A proline in a surface loop, flanked by a phenylalanine and a histidine, marked the centre of the binding site on the putative Rhs family protein from Criblamydia sequanensis.

The target sequence: MLKDGGKNYERFDSVKNLAKELKFTQTTTKHMNNPNRFVPRHILAEAILVGERRVDPQNAKDTIKIVQNFVKNKKNYELNIIYKEADKSILHFHYW

The starting minibinder, 86 residues long: GSYPVEVFEVELYPKGGEVVAKVFLIRRLYIQTLRVHYDRKTKEFTITDHPDDPIELTPRVRRVIREAKRSLIALGKKVDAAEANQ

Predicted complex (target, then binder):
């Protein structure tokens, strides 16, 4: 039947919108083009919206550090992002 | 809070005699992957997923695979043309 109690999810529009608006530096653009470093934009965006926000003691002006776990093919990873919120720039990211 | 999001991101790249589409199926902080390989000489496709977390071939996944195949043919032609100019 069509009615499935969980299928009427609200759109995750904030994640989709942020994923489109993310900017990357020359360095993080190289990482996005490297299959061993790549993180999908929607994962980066959701992490920014829901992740733990910390002060980056080494950061430049107006940056924050975001820490968030995600799962890839059933394995857990910790994602770290250095993010400049004013212009939506990804200055650094890595996971392990 | 966050709501489930199911989206696809696709990364296309040449690799040896093939061109490859790596497909990311993304849900709330969860990624599954599969690869579509296109052999530029034989013109055959091979599809592999991650053995520990296989992707169900729903109609939406099958549509993404079909679109990836079209993109791979186009990329293969670009690679062939570039190699012919070397």
């Amino acid at each position: 039947m069509l009615k499935d109690g969980g299928k009427n999810y609200e759109r995750f529009d904030s994640v989709k919108n942020l994923a489109k608006e993310l900017k990357f530096t020359q360095t993080t653009t190289k990482h996005m083009n490297n299959p061993n470093r790549f993180v999908p934009r929607h994962i980066l965006a959701e992490a920014i919206l829901v992740g733990e926000r910390r002060v980056d003691p080494q950061n430049a002006k107006d940056t924050i550090k975001i820490v968030q776990n995600f799962v890839k093919n059933k394995k857990n990873y910790e994602l770290n992002i250095i993010y400049k919120e004013a212009d939506k720039s990804i200055l650094h990211f890595h996971y392990w | 809070g966050s709501y489930p999001v199911e989206v696809f991101e696709v990364e296309l790249y040449p690799k040896g005699g093939e061109v490859v589409a790596k497909v990311f199926l993304i849900r709330r902080l969860y990624i599954q992957t599969l690869r579509v390989h296109y052999d530029r000489k034989t013109k055959e496709f091979t599809i592999t997923d991650h053995p520990d977390d296989p992707i169900e071939l729903t109609p939406r996944v099958r549509r993404v695979i079909r679109e990836a195949k079209r993109s791979l043919i186009a990329l293969g032609k670009k690679v062939d043309a570039a190699e012919a100019n070397q």

The binder's first two strands lay over that proline, target Pro40, while its third paired with the target's backbone at Val71 and Asn73. Every structure and outcome here was computed, and none was measured in an assay. Each variant was built on the running best, and its mutations were dropped unless it took over that role.

## Variant 1

I26Y, D53G and R63D replaced binder Ile26, which rested on target Pro40, His42 and Ile43; Asp53, against target Asn73 and Lys74; and Arg63, which had no stable contact. The predicted grip loosened drastically. No reliable complex emerged. Tyrosine may have crowded the isoleucine's niche, though the other mutations could have contributed.

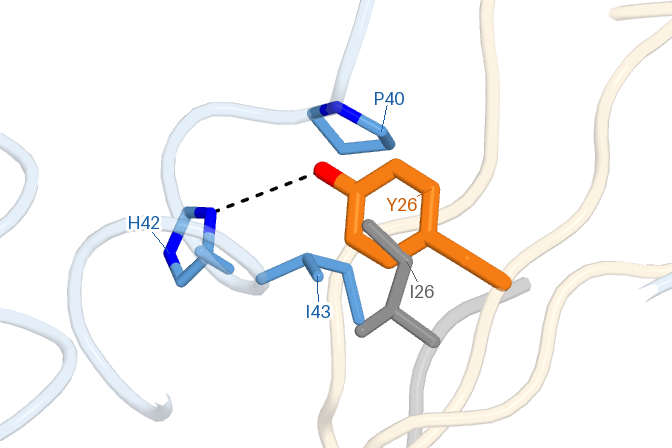
I26Y beside target Pro40, His42 and Ile43, with the old side chain gray, the new one orange and target residues blue. These views use one predicted model apiece and draw its polar contacts as dashes; some don't hold up in repeat predictions, and the text doesn't count them.

## Variant 2

V5H, G17D and E67S changed binder Val5, which grazed target Phe12, and two residues without lasting contacts. The set was expected to improve binding and became the running best. His5 settled on Phe12, plausibly ring against ring, while Asp17 and Ser67 stayed clear. Binder Glu11 and Tyr13 also reached target Phe38 and Pro35, respectively, so no single contact could claim the gain.

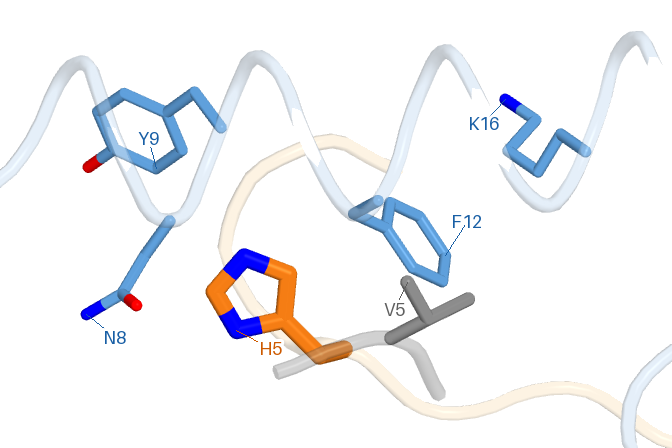
V5H with target Asn8, Tyr9, Phe12 and Lys16.

## Variant 3

T33N and D53H altered binder Thr33, which touched target Lys72 and hydrogen-bonded to Asn73 through side chain and backbone, and Asp53, against target Asn73 and Lys74. In sum, the prediction was a setback. Asn33 lost the backbone bond and the Lys72 contact, and His53 touched only Lys74. The end of the strand pairing had probably frayed.

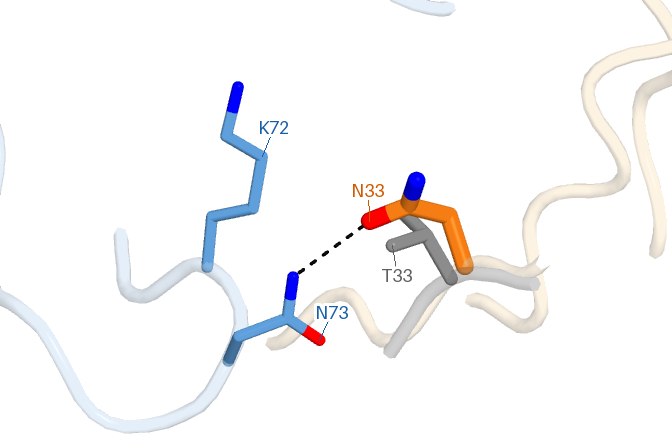
T33N with target Lys72 and Asn73.

## Variant 4

E9D shortened binder Glu9, which lay on target Pro40 and hydrogen-bonded to the backbone of Arg41 and His42 and to the histidine ring. D52W replaced Asp52, whose backbone bonded to target Lys74. Versus the running best, predicted binding was far worse. The binder found no dependable placement. Aspartate may have fallen short of glutamate's partners, or tryptophan may have been too bulky.

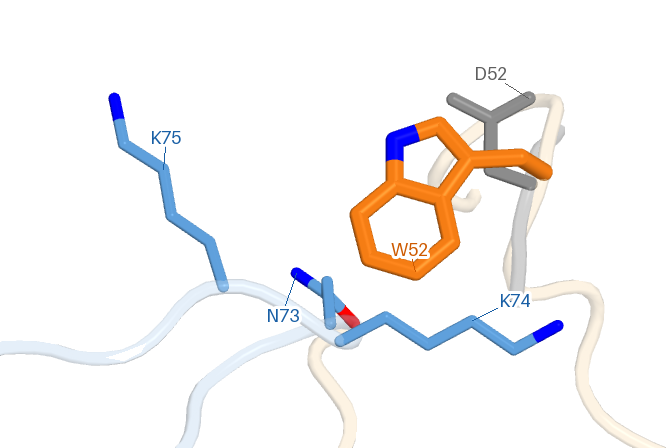
D52W, overlaid on the earlier pose, with target Asn73, Lys74 and Lys75.

## Variant 5

P4S changed the non-contacting binder Pro4, I26Y the isoleucine on target Pro40 and Ile43, and Y30G the tyrosine that covered target Val71 and bonded to the Lys74 backbone. The modelled grip slackened severely. Again there was no credible complex. Tyr26 was the common suspect with variant 1, although glycine, a poor strand former, could also have done harm.

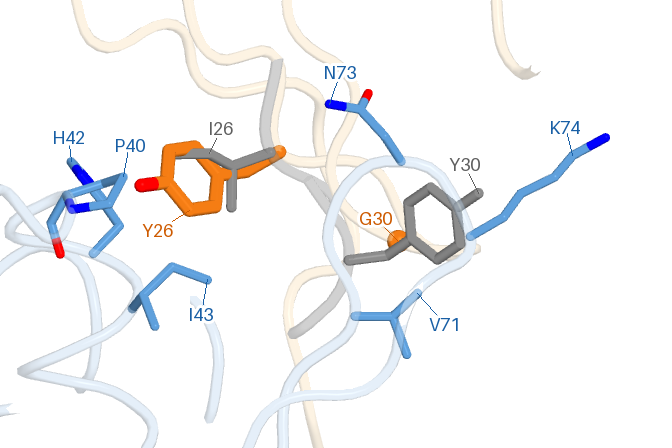
I26Y and Y30G, overlaid on the earlier pose, with target Pro40, Ile43, Val71 and Lys74.

## Variant 6

K22I removed a binder lysine close to the likewise positive target Lys72, and Y30E replaced the tyrosine on target Val71 and Lys74. The pair was expected to strengthen binding and was carried forward. Ile22 only brushed target Pro35, while Glu30 kept Val71 and gave up the Lys74 bond. Less repulsion near the target's lysines was a plausible, though unisolated, cause.

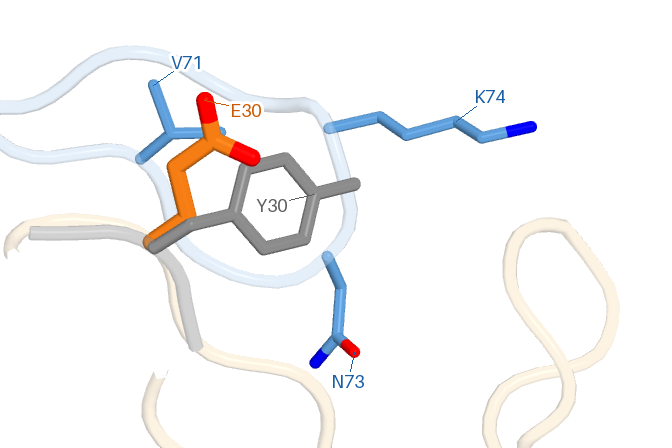
Y30E with target Val71, Asn73 and Lys74.

## Variant 7

E9R, E11Y and D53L replaced binder Glu9, bonded to target Arg41 and His42; Glu11, on target Phe38; and Asp53, against target Asn73 and Lys74. The computed verdict was a major setback. Arg9 touched only Phe38, and the binder left target Phe12. Leu53 kept its partners, and Tyr11 added target Met32, Asn33 and Pro35. The loss probably came from arginine, which cannot accept hydrogen bonds from backbone amides as a carboxylate does.

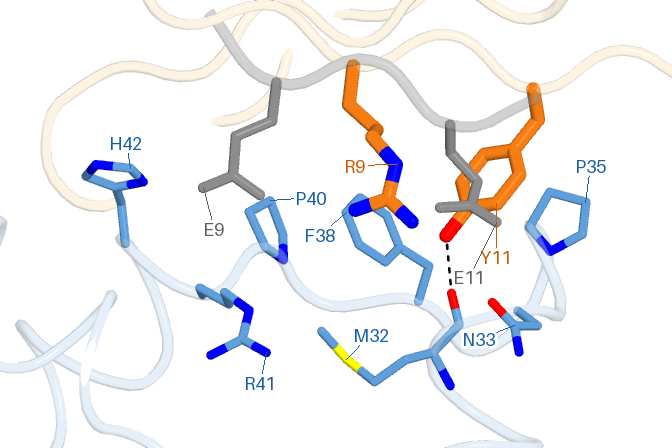
E9R and E11Y with target Met32, Phe38, Arg41 and His42.

## Variant 8

H5A trimmed binder His5, here against target Tyr9 and Phe12, and T33H replaced the threonine bonded to target Asn73. Against the running best, this variant was predicted to bind much worse. Ala5 made no lasting contact, and His33, like Asn33 earlier, kept a side-chain bond but lost the backbone one. Both flanks of the interface seemed to have suffered.

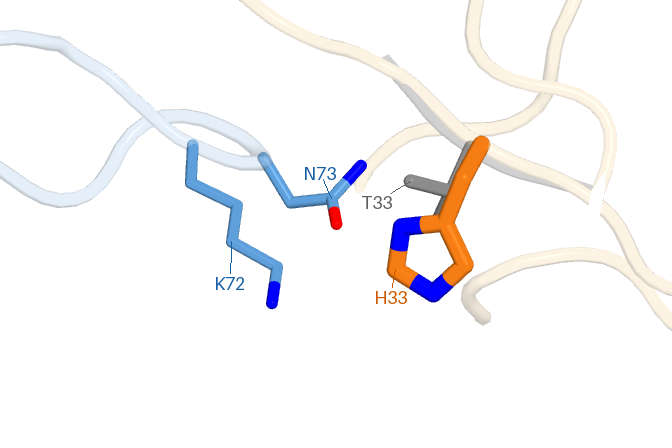
T33H with target Lys72 and Asn73.

## Variant 9

E9I changed the binder glutamate bonded to target Arg41 and His42, and F24L the phenylalanine on target Phe38 and Pro40. The predicted hold weakened sharply. Ile9 lost touch with the target, and Leu24 retained only Phe38. Isoleucine has no polar side-chain atoms, so the missing hydrogen bonds were a likely cause, perhaps compounded by uncovering Pro40.

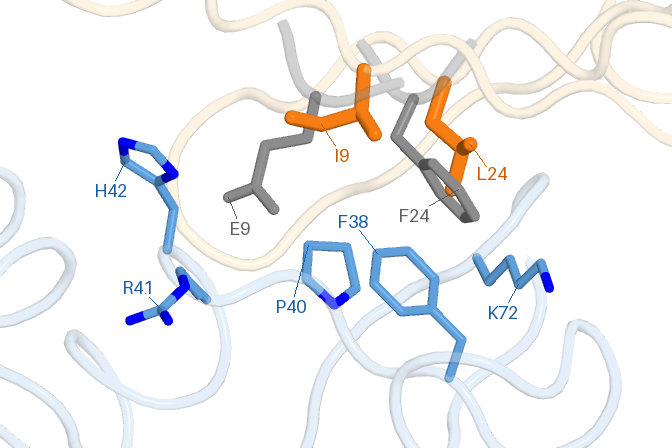
E9I and F24L with target Phe38, Pro40, Arg41 and His42.

## Variant 10

S2G altered binder Ser2, which had no regular partner, and R28G removed an arginine hydrogen-bonded to target Asn8. They were expected to leave binding essentially as it was. Gly2 stayed free, and Gly28 skimmed target Ile43 and Glu46. The arginine's bond apparently added little.

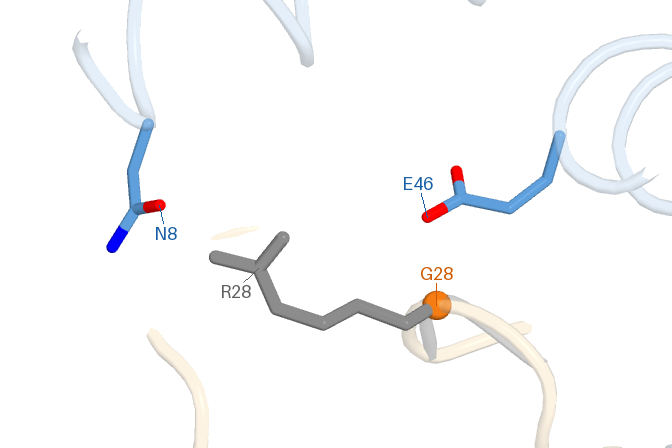
R28G with target Asn8 and Glu46.

## Variant 11

P4T changed binder Pro4, still without a contact, and E11L the glutamate on target Phe38. The prediction amounted to an improvement, giving a new running best. Thr4 touched nothing consistently, whereas Leu11 lay across target Pro35 as well as Phe38. A hydrocarbon side chain probably suited these nonpolar rings better than a carboxylate, though P4T may have helped indirectly.

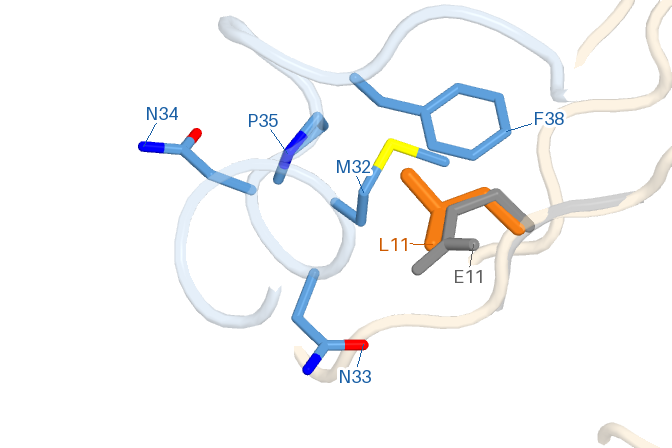
E11L with target Met32, Pro35 and Phe38.

## Variant 12

L11Y, L29E and E30A replaced binder Leu11, on target Pro35 and Phe38; Leu29, against target Glu46, Gln68 and Phe70 and backbone-paired with Val71; and Glu30, on target Val71. Relative to the running best, modelled binding was far poorer. No trustworthy arrangement was found. Glu29 would have put a negative charge beside Glu46, one possible cause among the three changes.

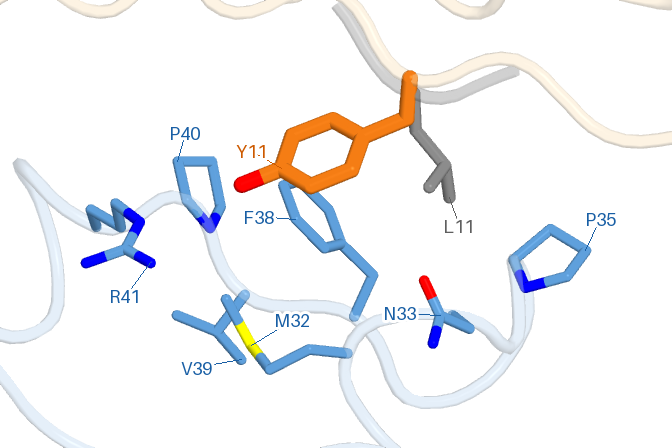
L11Y, overlaid on the earlier pose, with target Met32, Asn33, Pro35 and Phe38.

## Variant 13

V7A shrank binder Val7, which touched target Phe12 and His42, and F24W enlarged the ring on target Phe38 and Pro40. The computed grip loosened. Ala7 kept only His42, while Trp24 held its partners and added target Lys72. Lost packing on Phe12 or strain from the larger ring could have been responsible.

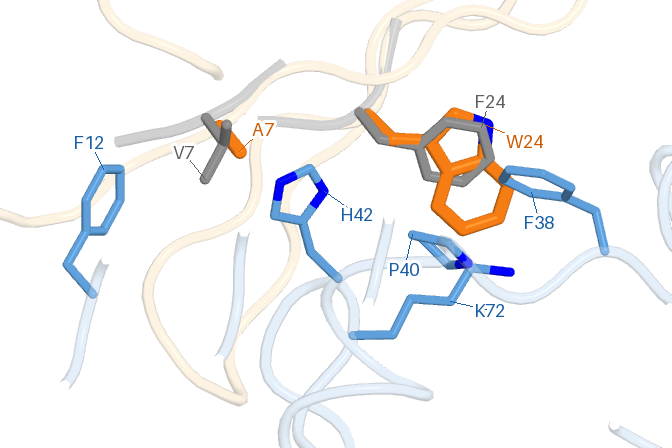
F24W and V7A with target Phe12, Phe38, Pro40, His42 and Lys72.

## Variant 14

R28Y replaced binder Arg28, now salt-bridged to target Glu46 but near the positive Arg11, and E30Q neutralized the glutamate on target Val71. Binding was expected to stay about the same. Tyr28 leaned on target Asn8, and Gln30 kept Val71. The arginine's attraction and repulsion may have cancelled, and the charge at position 30 appeared dispensable.

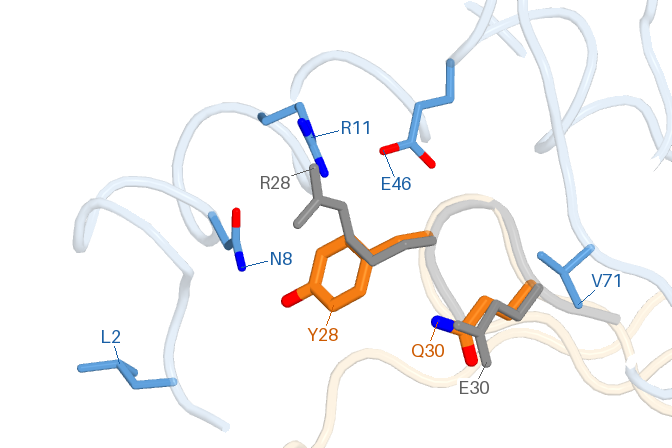
R28Y and E30Q with target Asn8, Arg11, Glu46 and Val71.

## Variant 15

H5I, E30M and I31Y changed binder His5, on target Phe12; Glu30, on target Val71; and Ile31, which lay among target Pro40, Ile43, Phe70 and Lys72 and paired with the Val71 and Asn73 backbone. Overall, the predicted change was neutral. Each replacement kept those contacts. Position 31 apparently had room for a ring, and position 5 did not require one.

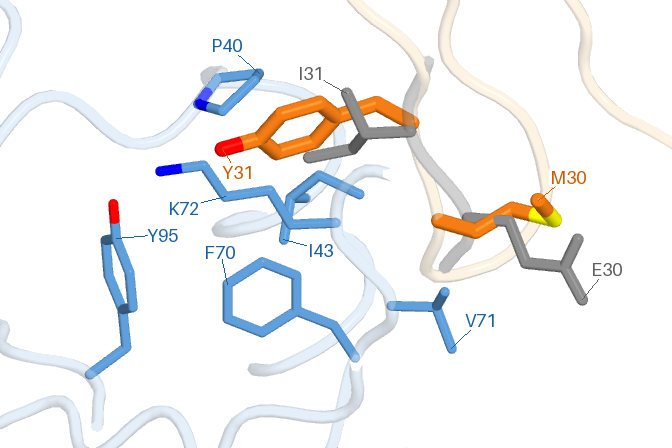
I31Y and E30M with target Pro40, Ile43, Phe70, Val71 and Lys72.

## Variant 16

H5P, F24Y and D49N altered binder His5, on target Phe12; Phe24, on target Phe38 and Pro40; and the non-contacting Asp49. Compared with the running best, the variant was modelled to bind about equally well. Pro5 and Tyr24 preserved the packing, and Asn49 remained uninvolved. Tyrosine presumably offered the same flat face as phenylalanine.

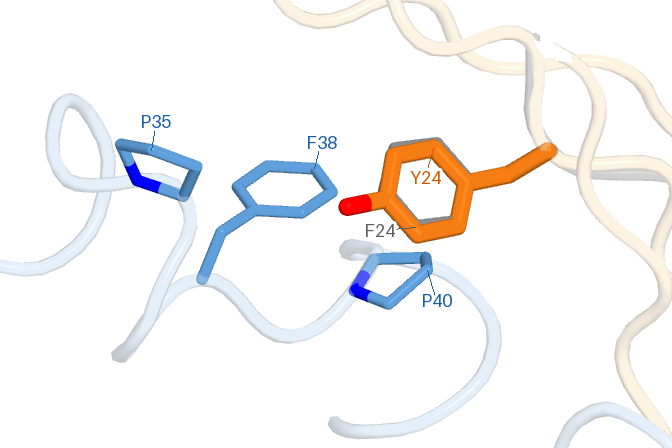
F24Y with target Pro35, Phe38 and Pro40.

## Variant 17

L29K replaced the binder leucine against target Glu46, Gln68 and Phe70, and Q32Y a glutamine that grazed target Asn73. The predicted grip weakened greatly. Lys29 stayed paired with target Val71 but lost Glu46 despite their opposite charges, and binder Glu30 slipped off Val71. Tyr32 still only grazed Asn73. Taken with variant 12, this suggested that position 29 disfavored either charge.

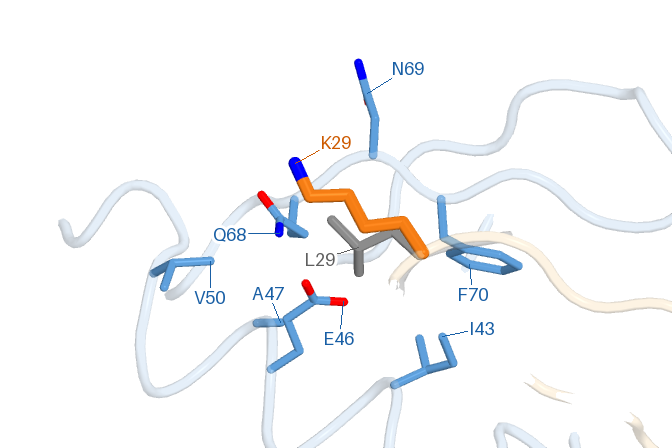
L29K with target Glu46, Gln68 and Phe70.

## Variant 18

G1S and S2F changed binder Gly1, which brushed target Asp4 and Asn8, and the unengaged Ser2. They were expected to make little difference to binding. Ser1 had no stable partner, and Phe2 just reached target Tyr9. The terminus was probably too loosely held to matter.

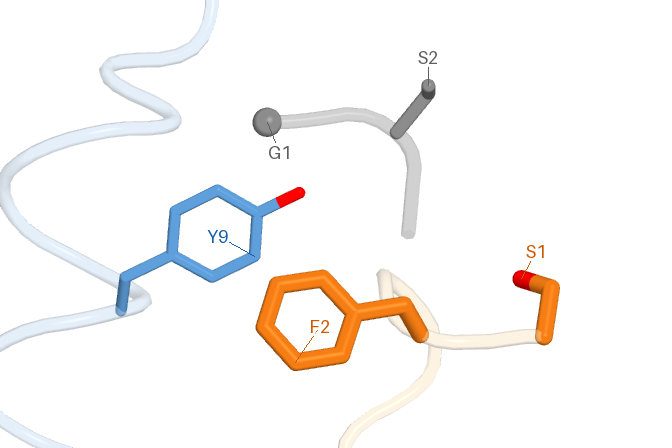
G1S and S2F with target Tyr9, the old binder overlaid on the new pose.

## Variant 19

Y3L and D52E replaced binder Tyr3 and Asp52, in glancing contact with target Met1 and Lys74, respectively. On balance, the prediction was neutral. Leu3 lost contact, while the Glu52 backbone bonded to Lys74. These peripheral changes seemed to carry little weight.

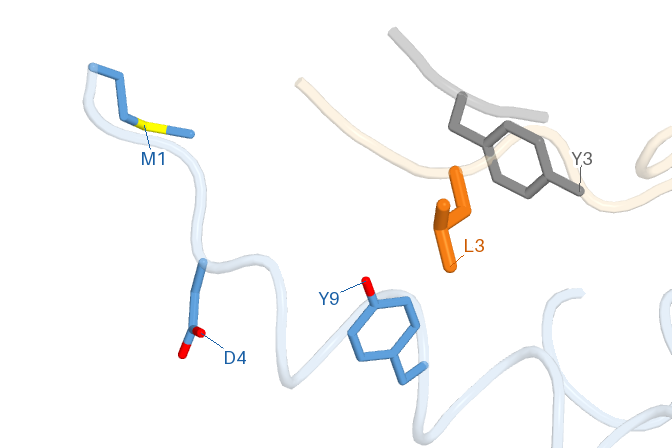
Y3L with target Met1, Asp4 and Tyr9.

## What the target wanted

The best design was variant 11, carrying P4T, V5H, E11L, G17D, K22I, Y30E and E67S. It had a confidently modelled interface and was predicted to bind far better than the start.

Its sequence: GSYTHEVFEVLLYPKGDEVVAIVFLIRRLEIQTLRVHYDRKTKEFTITDHPDDPIELTPRVRRVIRSAKRSLIALGKKVDAAEANQ

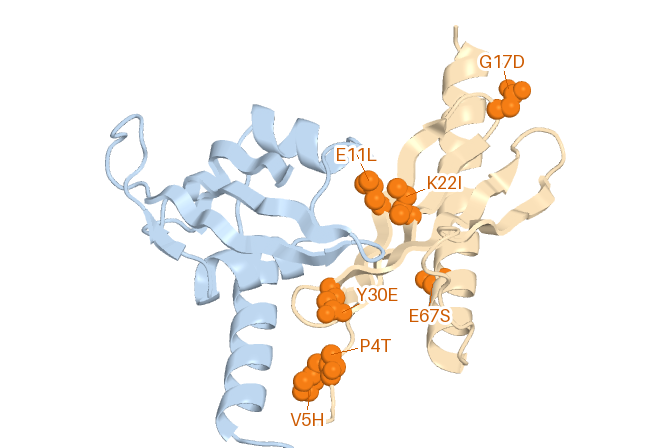
The whole final complex, with the target pale blue, the binder pale orange and side chains that differ from the start as orange spheres.

Because mutations came in groups, the lessons remained inferences. The predictions favored keeping binder Glu9 to bond with target Arg41 and His42, and Thr33 to secure the strand pairing that binder positions 29 and 31 made with target Val71 and Asn73.

Around these bonds they favored nonpolar packing on the binder's side: leucine at 11 over target Pro35 and Phe38, phenylalanine or tyrosine at 24 and isoleucine at 26 over target Pro40, and leucine at 29 and isoleucine or tyrosine at 31 against target Phe70. Target Phe12 was best covered by valine at binder position 7 and histidine, isoleucine or proline at 5. The binder's first three residues and position 28 were tolerant, and position 30 accepted glutamate, glutamine or methionine.

The binder changes to avoid, as far as the predictions went, were replacing Glu9 or Thr33, tyrosine at 11 or 26, a charge at 29, alanine at 5 or 7, and a positive charge at 22 facing target Lys72. Every variant that replaced Asp53 also fared worse, so the predictions favored leaving it against target Asn73 and Lys74.